# Designing a minibinder against HisH

An arginine reaches out from a loop of our target, HisH, a subunit of imidazole glycerol phosphate synthase, offering both a charged tip and a greasy stalk. Every structure and binding outcome here was predicted by a model, and none was measured.

Here is the target: MINITIIDTGCANLSSVKFAFDRLGYNTEITFDLNKIKSADKLILPGVGTANAAMYNLQERQLIETIQNLTQPVLGICLGMQLMTEFSEEGNVPTLNLISGKTNRIPDTGLPLPQMGWNRVQFVKNCPLFDGIVQNSHFYFVHSYAVSPNEHSVAISNYGVNFSAAIAKENFYGVQFHPERSGKNGALLLKNFVEKVPF

And here is the 84-residue starting minibinder: PPPMDEGEDEEEYILVNMAVDEVARMLVEGSDQKEVNKVLKEEFGVEANDEQWKKIKEYIPETERAMTKEEERKAYDLFKEMMQ

Structure prediction before any mutation:
């Protein structure tokens, strides 16, 4: 049975991610134990809350270097995606620096912040996460900060400006939306992470 | 969702609205009070008593229609109170 580990970043929402995998029939373990993280087959880097609080928790738990050195597939969700970049304006903090880019506050275009609700996701590169998902399907977003489109973007959304809905580099994948709250397409994306993303 | 008030904590605003959105989805799917409370407890650390459940059913549609601005405000205020 594949060993899927949810990295305990100290955020809310850990249970909803675990429940999403339970509904798919996968058992997951929430932990910050370094040995369990290093031995996992695939990992989830979840997050809600601020980037500076999350980076502080990761540092206090001595997880930064371990995460940076993971070679197994890792999926960052919402804040977890943003932590994969170089820097976040949310608290003006360096982040994990796994994928080039920076997290910035979404510009004021007259739309309310945070973005909250369903939005279209345009797949712009082949990515196993999207296998069997219809182009421009809706996913659930809740965020005030985003990563601008760059060479690592595999999906784009628009909320007054274009932003990276998903990024990927090597074994690191990130989604800005919450697949655990995105209905059957979110569930399929999580299933694809387990079953289609290569080791 | 209703506009965020001046000085309101953005993390609280996000969590409250996430709870409203989750319950709205569950009501459209036909979930009952017991099922909704299991999710509210496990994901948000709260439960609706019978009076609060009645208000949830009044403020949040059980169909796929959009909530009115008045419904959004009432639902938000209810969940904010529950989550304090």
């Amino acid at each position: 049975m594949i060993n899927i580990t949810i990295i305990d970043t100290g955020c809310a929402n850990l249970s909803s991610v675990k429940f999403a995998f339970d509904r798919l029939g996968y058992n997951t373990e929430i932990t910050f134990d370094l040995n369990k993280i290093k031995s996992a087959d695939k990992l989830i880097l979840p997050g809600v809350g601020t980037a500076n609080a999350a980076m502080y928790n990761l540092q206090e738990r001595q997880l930064i270097e371990t995460i940076q050195n993971l070679t197994q597939p890792v999926l960052g969700i919402c804040l977890g995606m943003q932590l994969m970049t170089e820097f976040s304006e949310e608290g003006n903090v360096p982040t994990l620096n796994l994928i080039s880019g920076k997290t910035n506050r979404i510009p004021d275009t007259g739309l309310p912040l945070p973005q909250m609700g369903w939005n279209r996701v345009q797949f712009v590169k082949n990515c196993p996460l999207f296998d069997g998902i219809v182009q421009n399907s809706h996913f659930y977003f809740v965020h005030s900060y985003a990563v601008s489109p760059n060479e690592h973007s595999v999906a784009i959304s628009n909320y007054g400006v274009n932003f990276s809905a998903a990024i990927a580099k090597e074994n690191f994948y990130g989604v800005q939306f919450h697949p655990e709250r995105s209905g059957k397409n979110g569930a399929l994306l999580l299933k694809n992470f387990v079953e289609k993303v290569p080791f | 969702p209703p506009p965020m008030d001046e000085g309101e904590d953005e993390e609280e605003y996000i969590l409250v609205n996430m709870a409203v959105d989750e319950v709205a989805r569950m009501l459209v799917e036909g979930s009952d009070q017991k099922e909704v409370n299991k999710v509210l407890k496990e994901e948000f650390g709260v439960e609706a008593n019978d009076e609060q459940w009645k208000k949830i059913k009044e403020y949040i549609p059980e169909t796929e229609r959009a909530m009115t601005k008045e419904e959004e405000r009432k639902a938000y205020d209810l969940f904010k109170e529950m989550m304090q």

That arginine is R181. At the start, it formed salt bridges with the binder's E22 and E43. The binder's first helix lay along the target's P114, M116, Y140 and V142, while its second helix met the target's S16 and F19.

## The binder's helices and their footprint

Our first candidate, E8M+M18F+E42R+E43D, was expected to raise affinity, and it became the current lead. On the first helix, F18 kept methionine's contacts with the target's V142 and R181 and added V48 and H178. On the second, R42 traded the target's F19 for I30, while D43 left R181 to hydrogen-bond with the target's S15. Loop position 8 had no lasting contact either way. Since the mutations arrived together, we cannot credit any one.

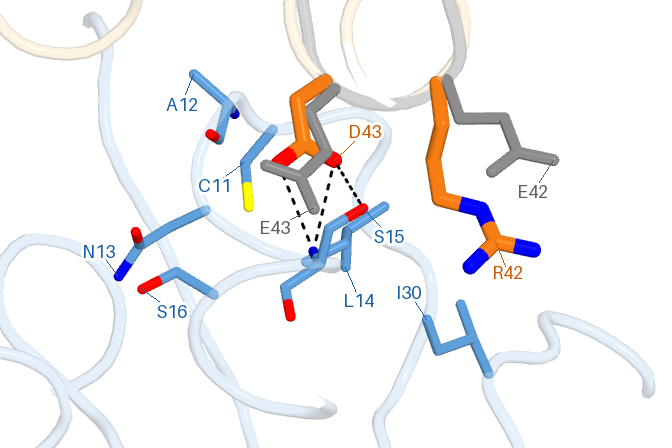
E43D and E42R near target S15 and I30, with the old binder laid onto the new pose, old side chains gray, new ones orange and target residues blue. Throughout, dashed lines are the polar contacts of just the one model drawn; the text follows the consensus of the predictions, so the two can differ.

With E22N, predicted binding appeared diminished. The first-helix glutamate had rested against the target's S16 and paired with R181. The model could not place the asparagine variant reliably, so the cause remained open.

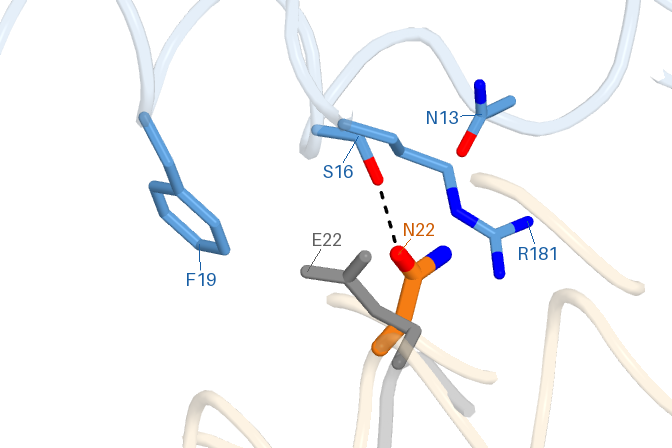
E22N beside target S16, F19 and R181.

Once N17Y was introduced, the binder was predicted to bind far more tightly, and we had a new lead. Asparagine, on the first helix, had touched only the target's M116. Tyrosine also reached Y140 and V142 and hydrogen-bonded to Y140. Its ring probably covered a nonpolar patch that the small amide had left exposed.

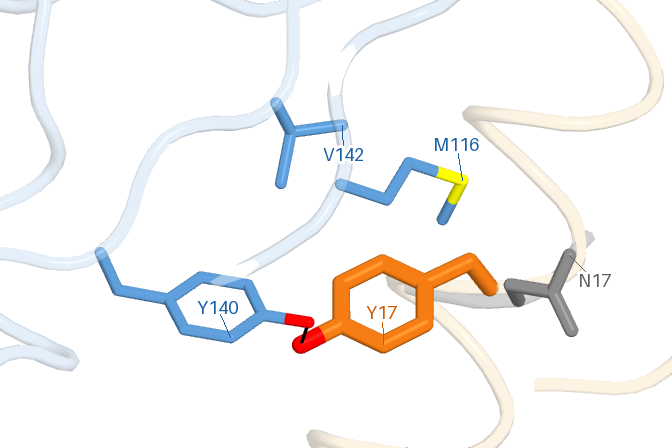
N17Y among target M116, Y140 and V142.

The Y13V variant seemed, in the model, to bind much less strongly than the current lead. One helical turn from Y17, the binder's Y13 had lain against the target's P114 and M116. Valine gave no dependable arrangement, perhaps because it is too short to span that surface and less comfortable in a helix.

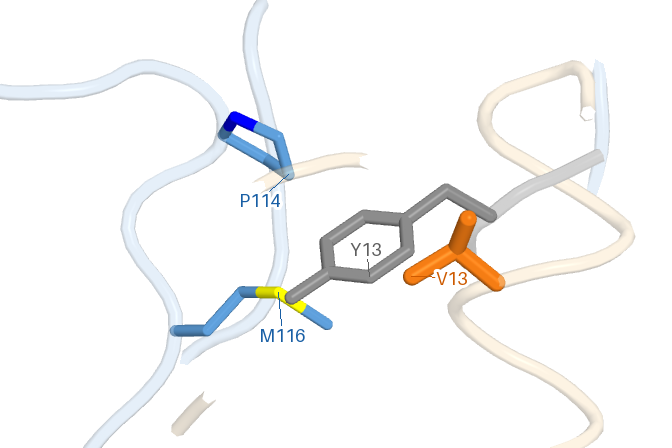
Y13V next to target P114 and M116.

As a result of E22W, a great deal of predicted affinity was lost. In the current lead, E22 hydrogen-bonded to the target's S16, touched F19 and paired with R181. Tryptophan left the binder's placement uncertain, and may simply have been too bulky there.

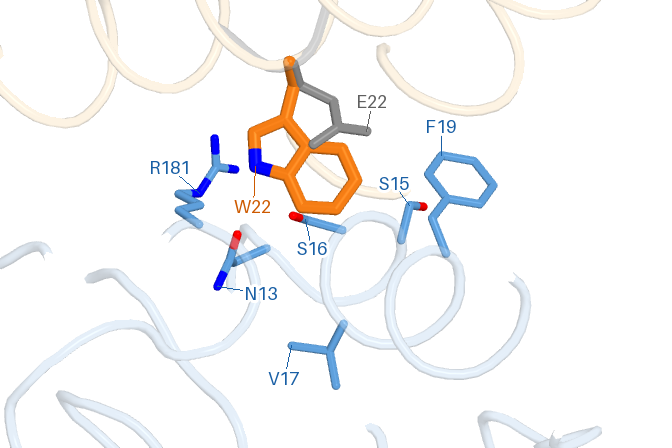
E22W near target S16, F19 and R181, with the variant laid onto the earlier design's pose.

P3E+I14Y+F18Y+D43E was expected to lower affinity sharply, and no convincing complex emerged. The binder's loop residue P3 had had no regular partner, but I14 and F18 had both met the target's V142, and D43 had bonded to the backbone of the target's N13, L14 and S15. Larger side chains could have crowded any of these contacts.

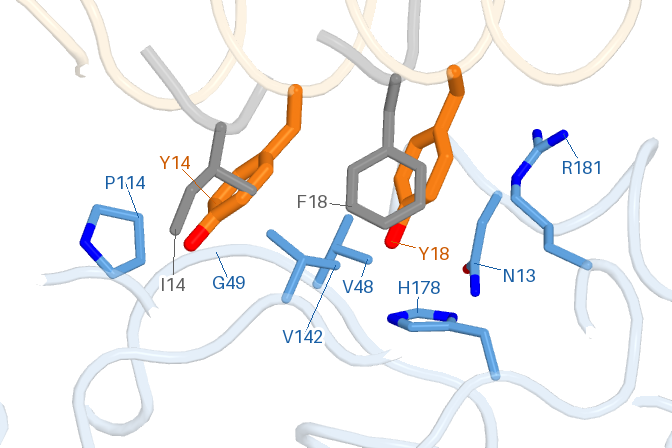
F18Y and I14Y with target V48, P114, V142 and H178.

In the presence of Y17N+F18M+R25D+D43E, modelled binding appeared greatly diminished. On the first helix, D25 replaced an arginine's like-charge approach to the target's R23 and R181 with a salt bridge to R181. But N17 lost the target's Y140 and V142, M18 lost V142, H178 and R181, and E43 held only S15. The binder's D21 also lost its bridge to R181. Those losses plausibly outweighed the better charge match.

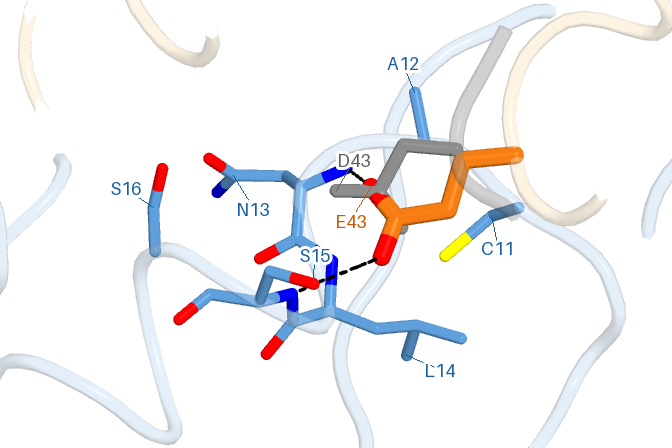
D43E beside target N13, L14 and S15.

With E11D+Y13F+L15F+E22V in place, the binder was predicted to bind far more loosely. All four sat on the first helix, where E11 had met the target's T50, Y13 had covered P114 and M116, L15 had grazed A12 and V48, and E22 had engaged S16, F19 and R181. Without a trustworthy structure, we cannot apportion the blame.

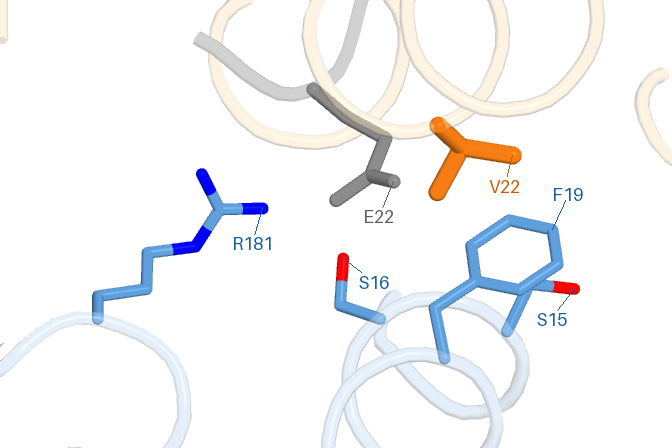
E22V near target S16, F19 and R181.

## The target's loops and nonpolar patch

The E11N variant seemed, by prediction, to bind more strongly than the current lead, and replaced it. Glutamate had touched the target's T50, whereas asparagine lay against both G49 and T50. A shorter, neutral side chain may have nestled more easily against this loop.

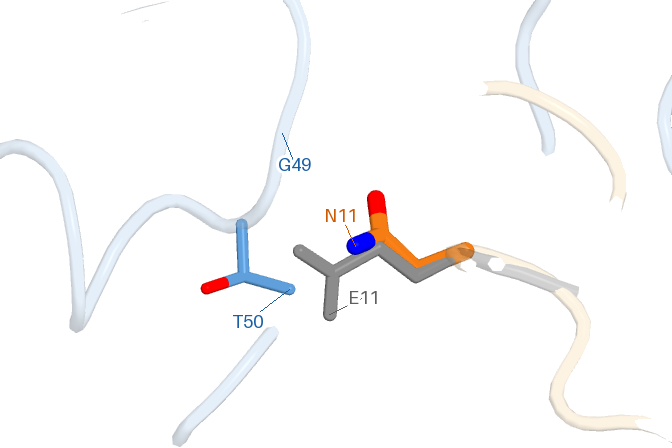
E11N beside target G49 and T50.

Through P1N, predicted affinity was lost. The proline at the binder's tip had leaned on the target's M116, while asparagine only brushed M116 and Y140, suggesting that a nonpolar ring suited that surface better. Elsewhere, the binder's R25 gained a hydrogen bond to the backbone of target E180, and R42 left target I30.

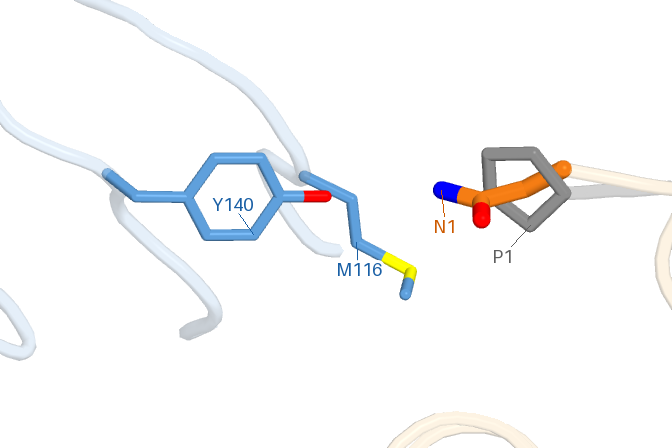
P1N near target M116 and Y140.

D21L in the binder was expected to lower affinity. This first-helix leucine touched the target's Y140 and R181 but gave up aspartate's salt bridge to R181. The binder's Y17 also lost hold of target Y140 and V142, so leucine may have disturbed its neighbour. A new hydrogen bond from binder N11 to target E90 evidently did not compensate.

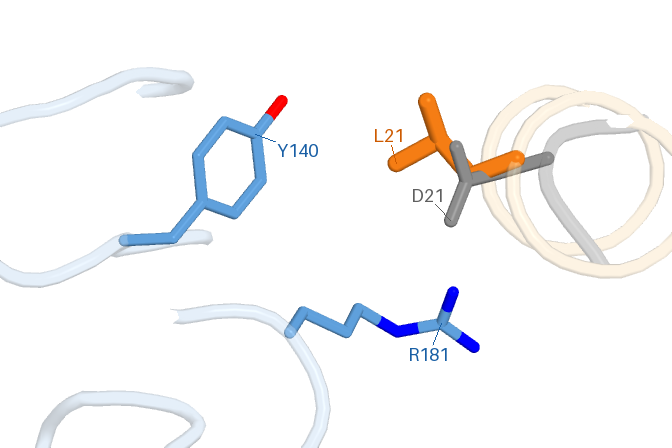
D21L with target Y140 and R181.

With I14V+L15F+F18Y+D43E, computed binding appeared much diminished. Yet V14 kept the target's P114 and V142, F15 still skimmed A12, Y18 added a hydrogen bond to H178, and E43 still bonded around S15. The binder did lose contacts from N11 to target G49 and V39 to target F19, along with Y17's hydrogen bond, but these hardly explain so large a drop.

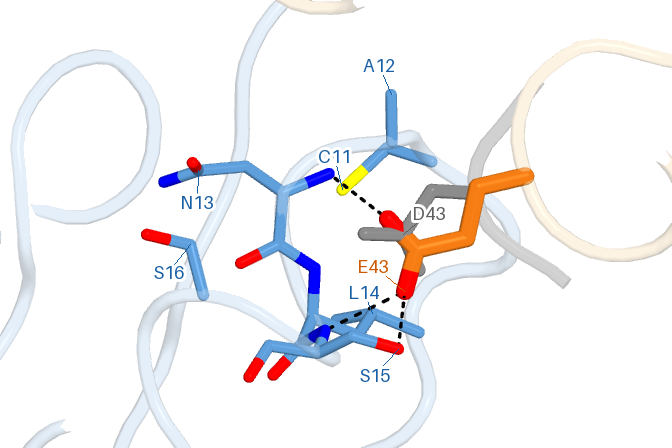
D43E alongside target residues C11 through S16.

Once N11L+Y13M+L15F+F18W was introduced, the binder was predicted to bind far more loosely. N11 had met the target's G49 and T50, Y13 had covered P114 and M116, and L15 had made only glancing contact. F18 had sat among the target's V48, V142, H178 and R181, a space tryptophan may have overfilled, though the model settled on no clear complex to show it.

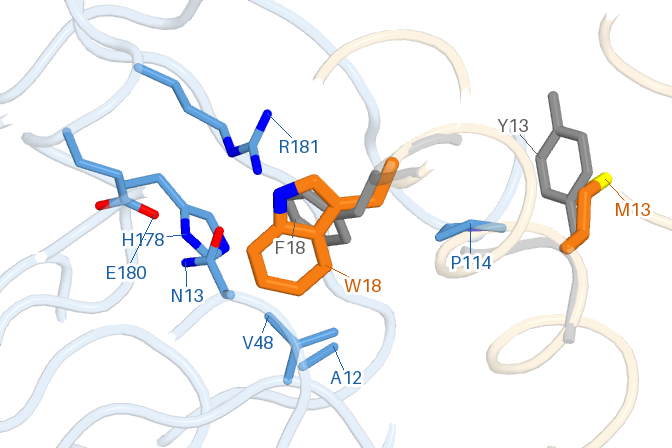
F18W and Y13M near target V48, P114, H178 and R181, with the variant laid onto the earlier design's pose.

In the model, Y17W seemed to bind less strongly than the current lead. Tryptophan kept the target's M116 but lost Y140 and V142, so the larger ring apparently could not lie where tyrosine had. A salt bridge appeared between binder E29 and target R23 without rescuing the candidate.

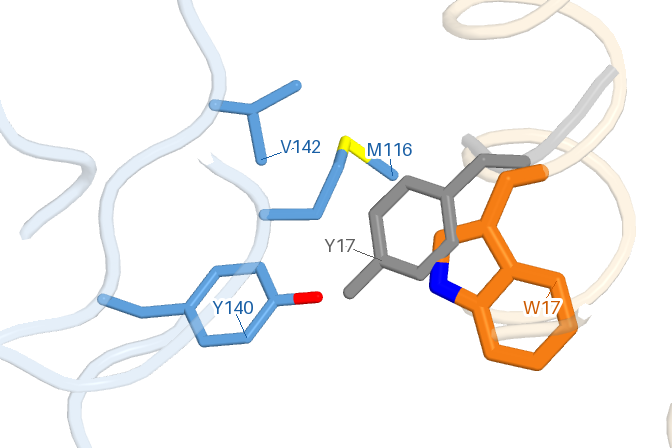
Y17W among target M116, Y140 and V142.

## The target's first helix and the surface beside it

As a result of D43M, much predicted affinity was lost. Aspartate had hydrogen-bonded to the backbone of the target's L14 and S15 and to the S15 side chain. Notice that a helix begins here, where exposed backbone NH groups tend to welcome a carboxylate. Methionine offered no such cap and touched only A12. The binder's E22 and V39 lost contacts with that helix too.

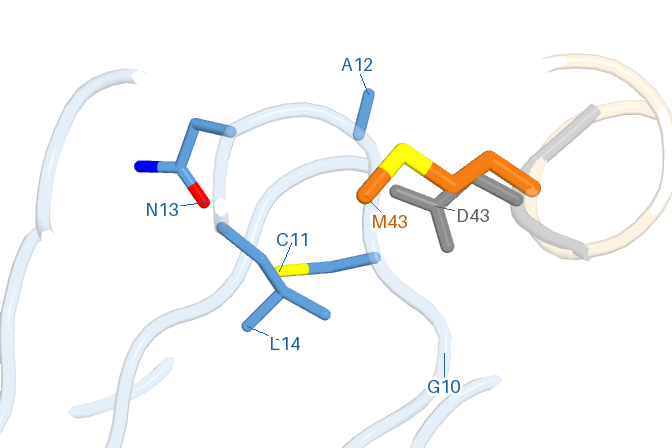
D43M near target A12, N13 and L14, with the old binder laid onto the new pose.

D43Q was expected to lower affinity steeply. Glutamine bonded to the backbone of the target's N13 and touched S15, but lost the hydrogen bonds to L14 and S15, and the same E22 and V39 contacts disappeared. Polarity alone seemed insufficient, pointing to aspartate's charge, its short reach, or both.

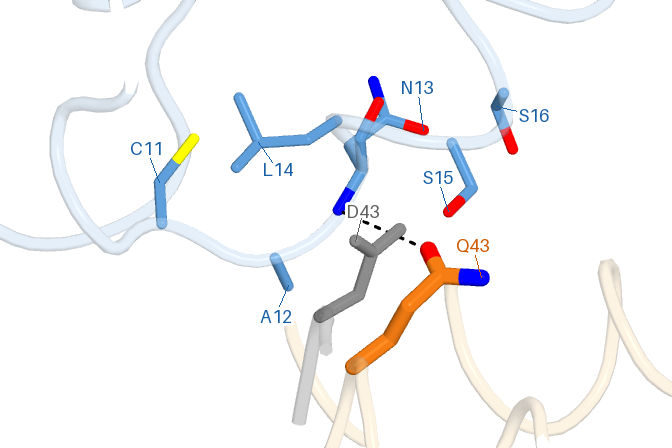
D43Q beside target N13, L14 and S15.

In the presence of Y17F, predicted binding appeared essentially unaffected, and the current lead kept its tyrosine. Phenylalanine still lay against the target's M116 and Y140, without the hydrogen bond or the V142 contact. We can infer that the ring mattered more than the hydroxyl.

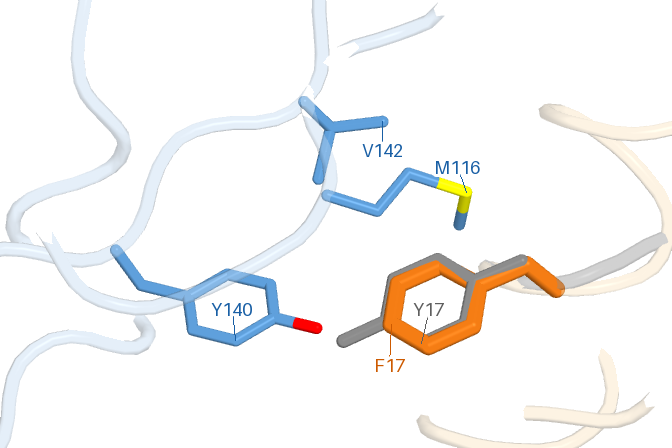
Y17F with target M116, Y140 and V142.

With E22G+F44Y+K57R in place, the binder was predicted to bind more tightly, and this candidate took the lead. Glycine gave up the salt bridge and hydrogen bond, merely grazing the target's S16 and R181. On the second helix, Y44 touched target A12 as phenylalanine had, while position 57, on the third, made no lasting contact. The binder's F18 gained target N13 and D21 settled against R181, although N11 lost target G49 and R25 its hydrogen bond to S16. Glycine may have allowed a closer fit, but no mutation here was tested alone.

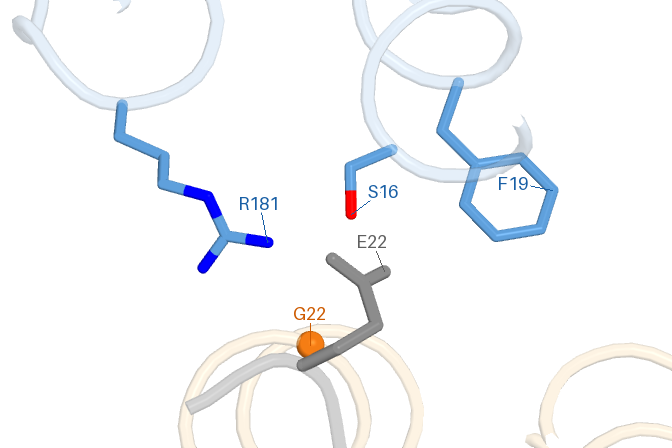
E22G near target S16, F19 and R181.

## The interface as a whole

That candidate was the best overall, carrying E8M+E11N+N17Y+M18F+E22G+E42R+E43D+F44Y+K57R. Its interface was confidently modelled, and it was predicted to bind far better than the start.

Here is its sequence: PPPMDEGMDENEYILVYFAVDGVARMLVEGSDQKEVNKVLKRDYGVEANDEQWKKIREYIPETERAMTKEEERKAYDLFKEMMQ

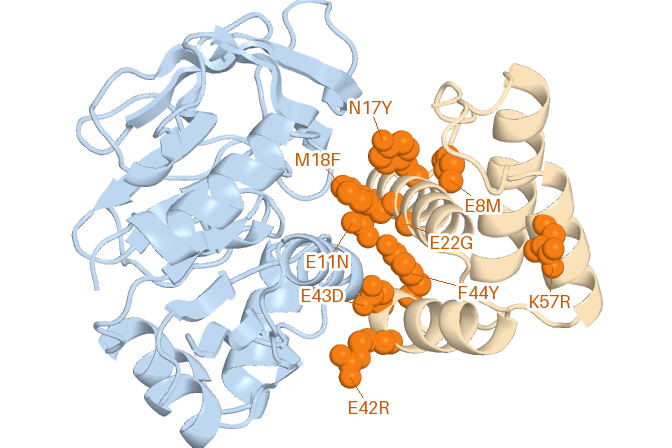
The final complex, with the target pale blue, the binder pale orange and side chains that differ from the start as orange spheres.

So what does HisH want from a binder? The predictions favored a nonpolar stripe along the binder's first helix: Y13 and I14 over the target's P114, tyrosine or phenylalanine at 17 across M116 and Y140, and F18 between V48 and H178, although positions 14 and 18 never changed alone. They also favored aspartate at binder position 43 to cap the target's helix, aspartate at 21 to pair with R181, asparagine at 11 and proline at 1.

They disfavored valine at binder position 13, asparagine or tryptophan at 17, leucine at 21, and longer, neutral side chains at 43. At 22, glutamate served, as did glycine with its accompanying mutations, while asparagine and tryptophan fared poorly. That particular salt bridge to the target's arginine was therefore dispensable in the model, and the best design held R181 through D21 and F18.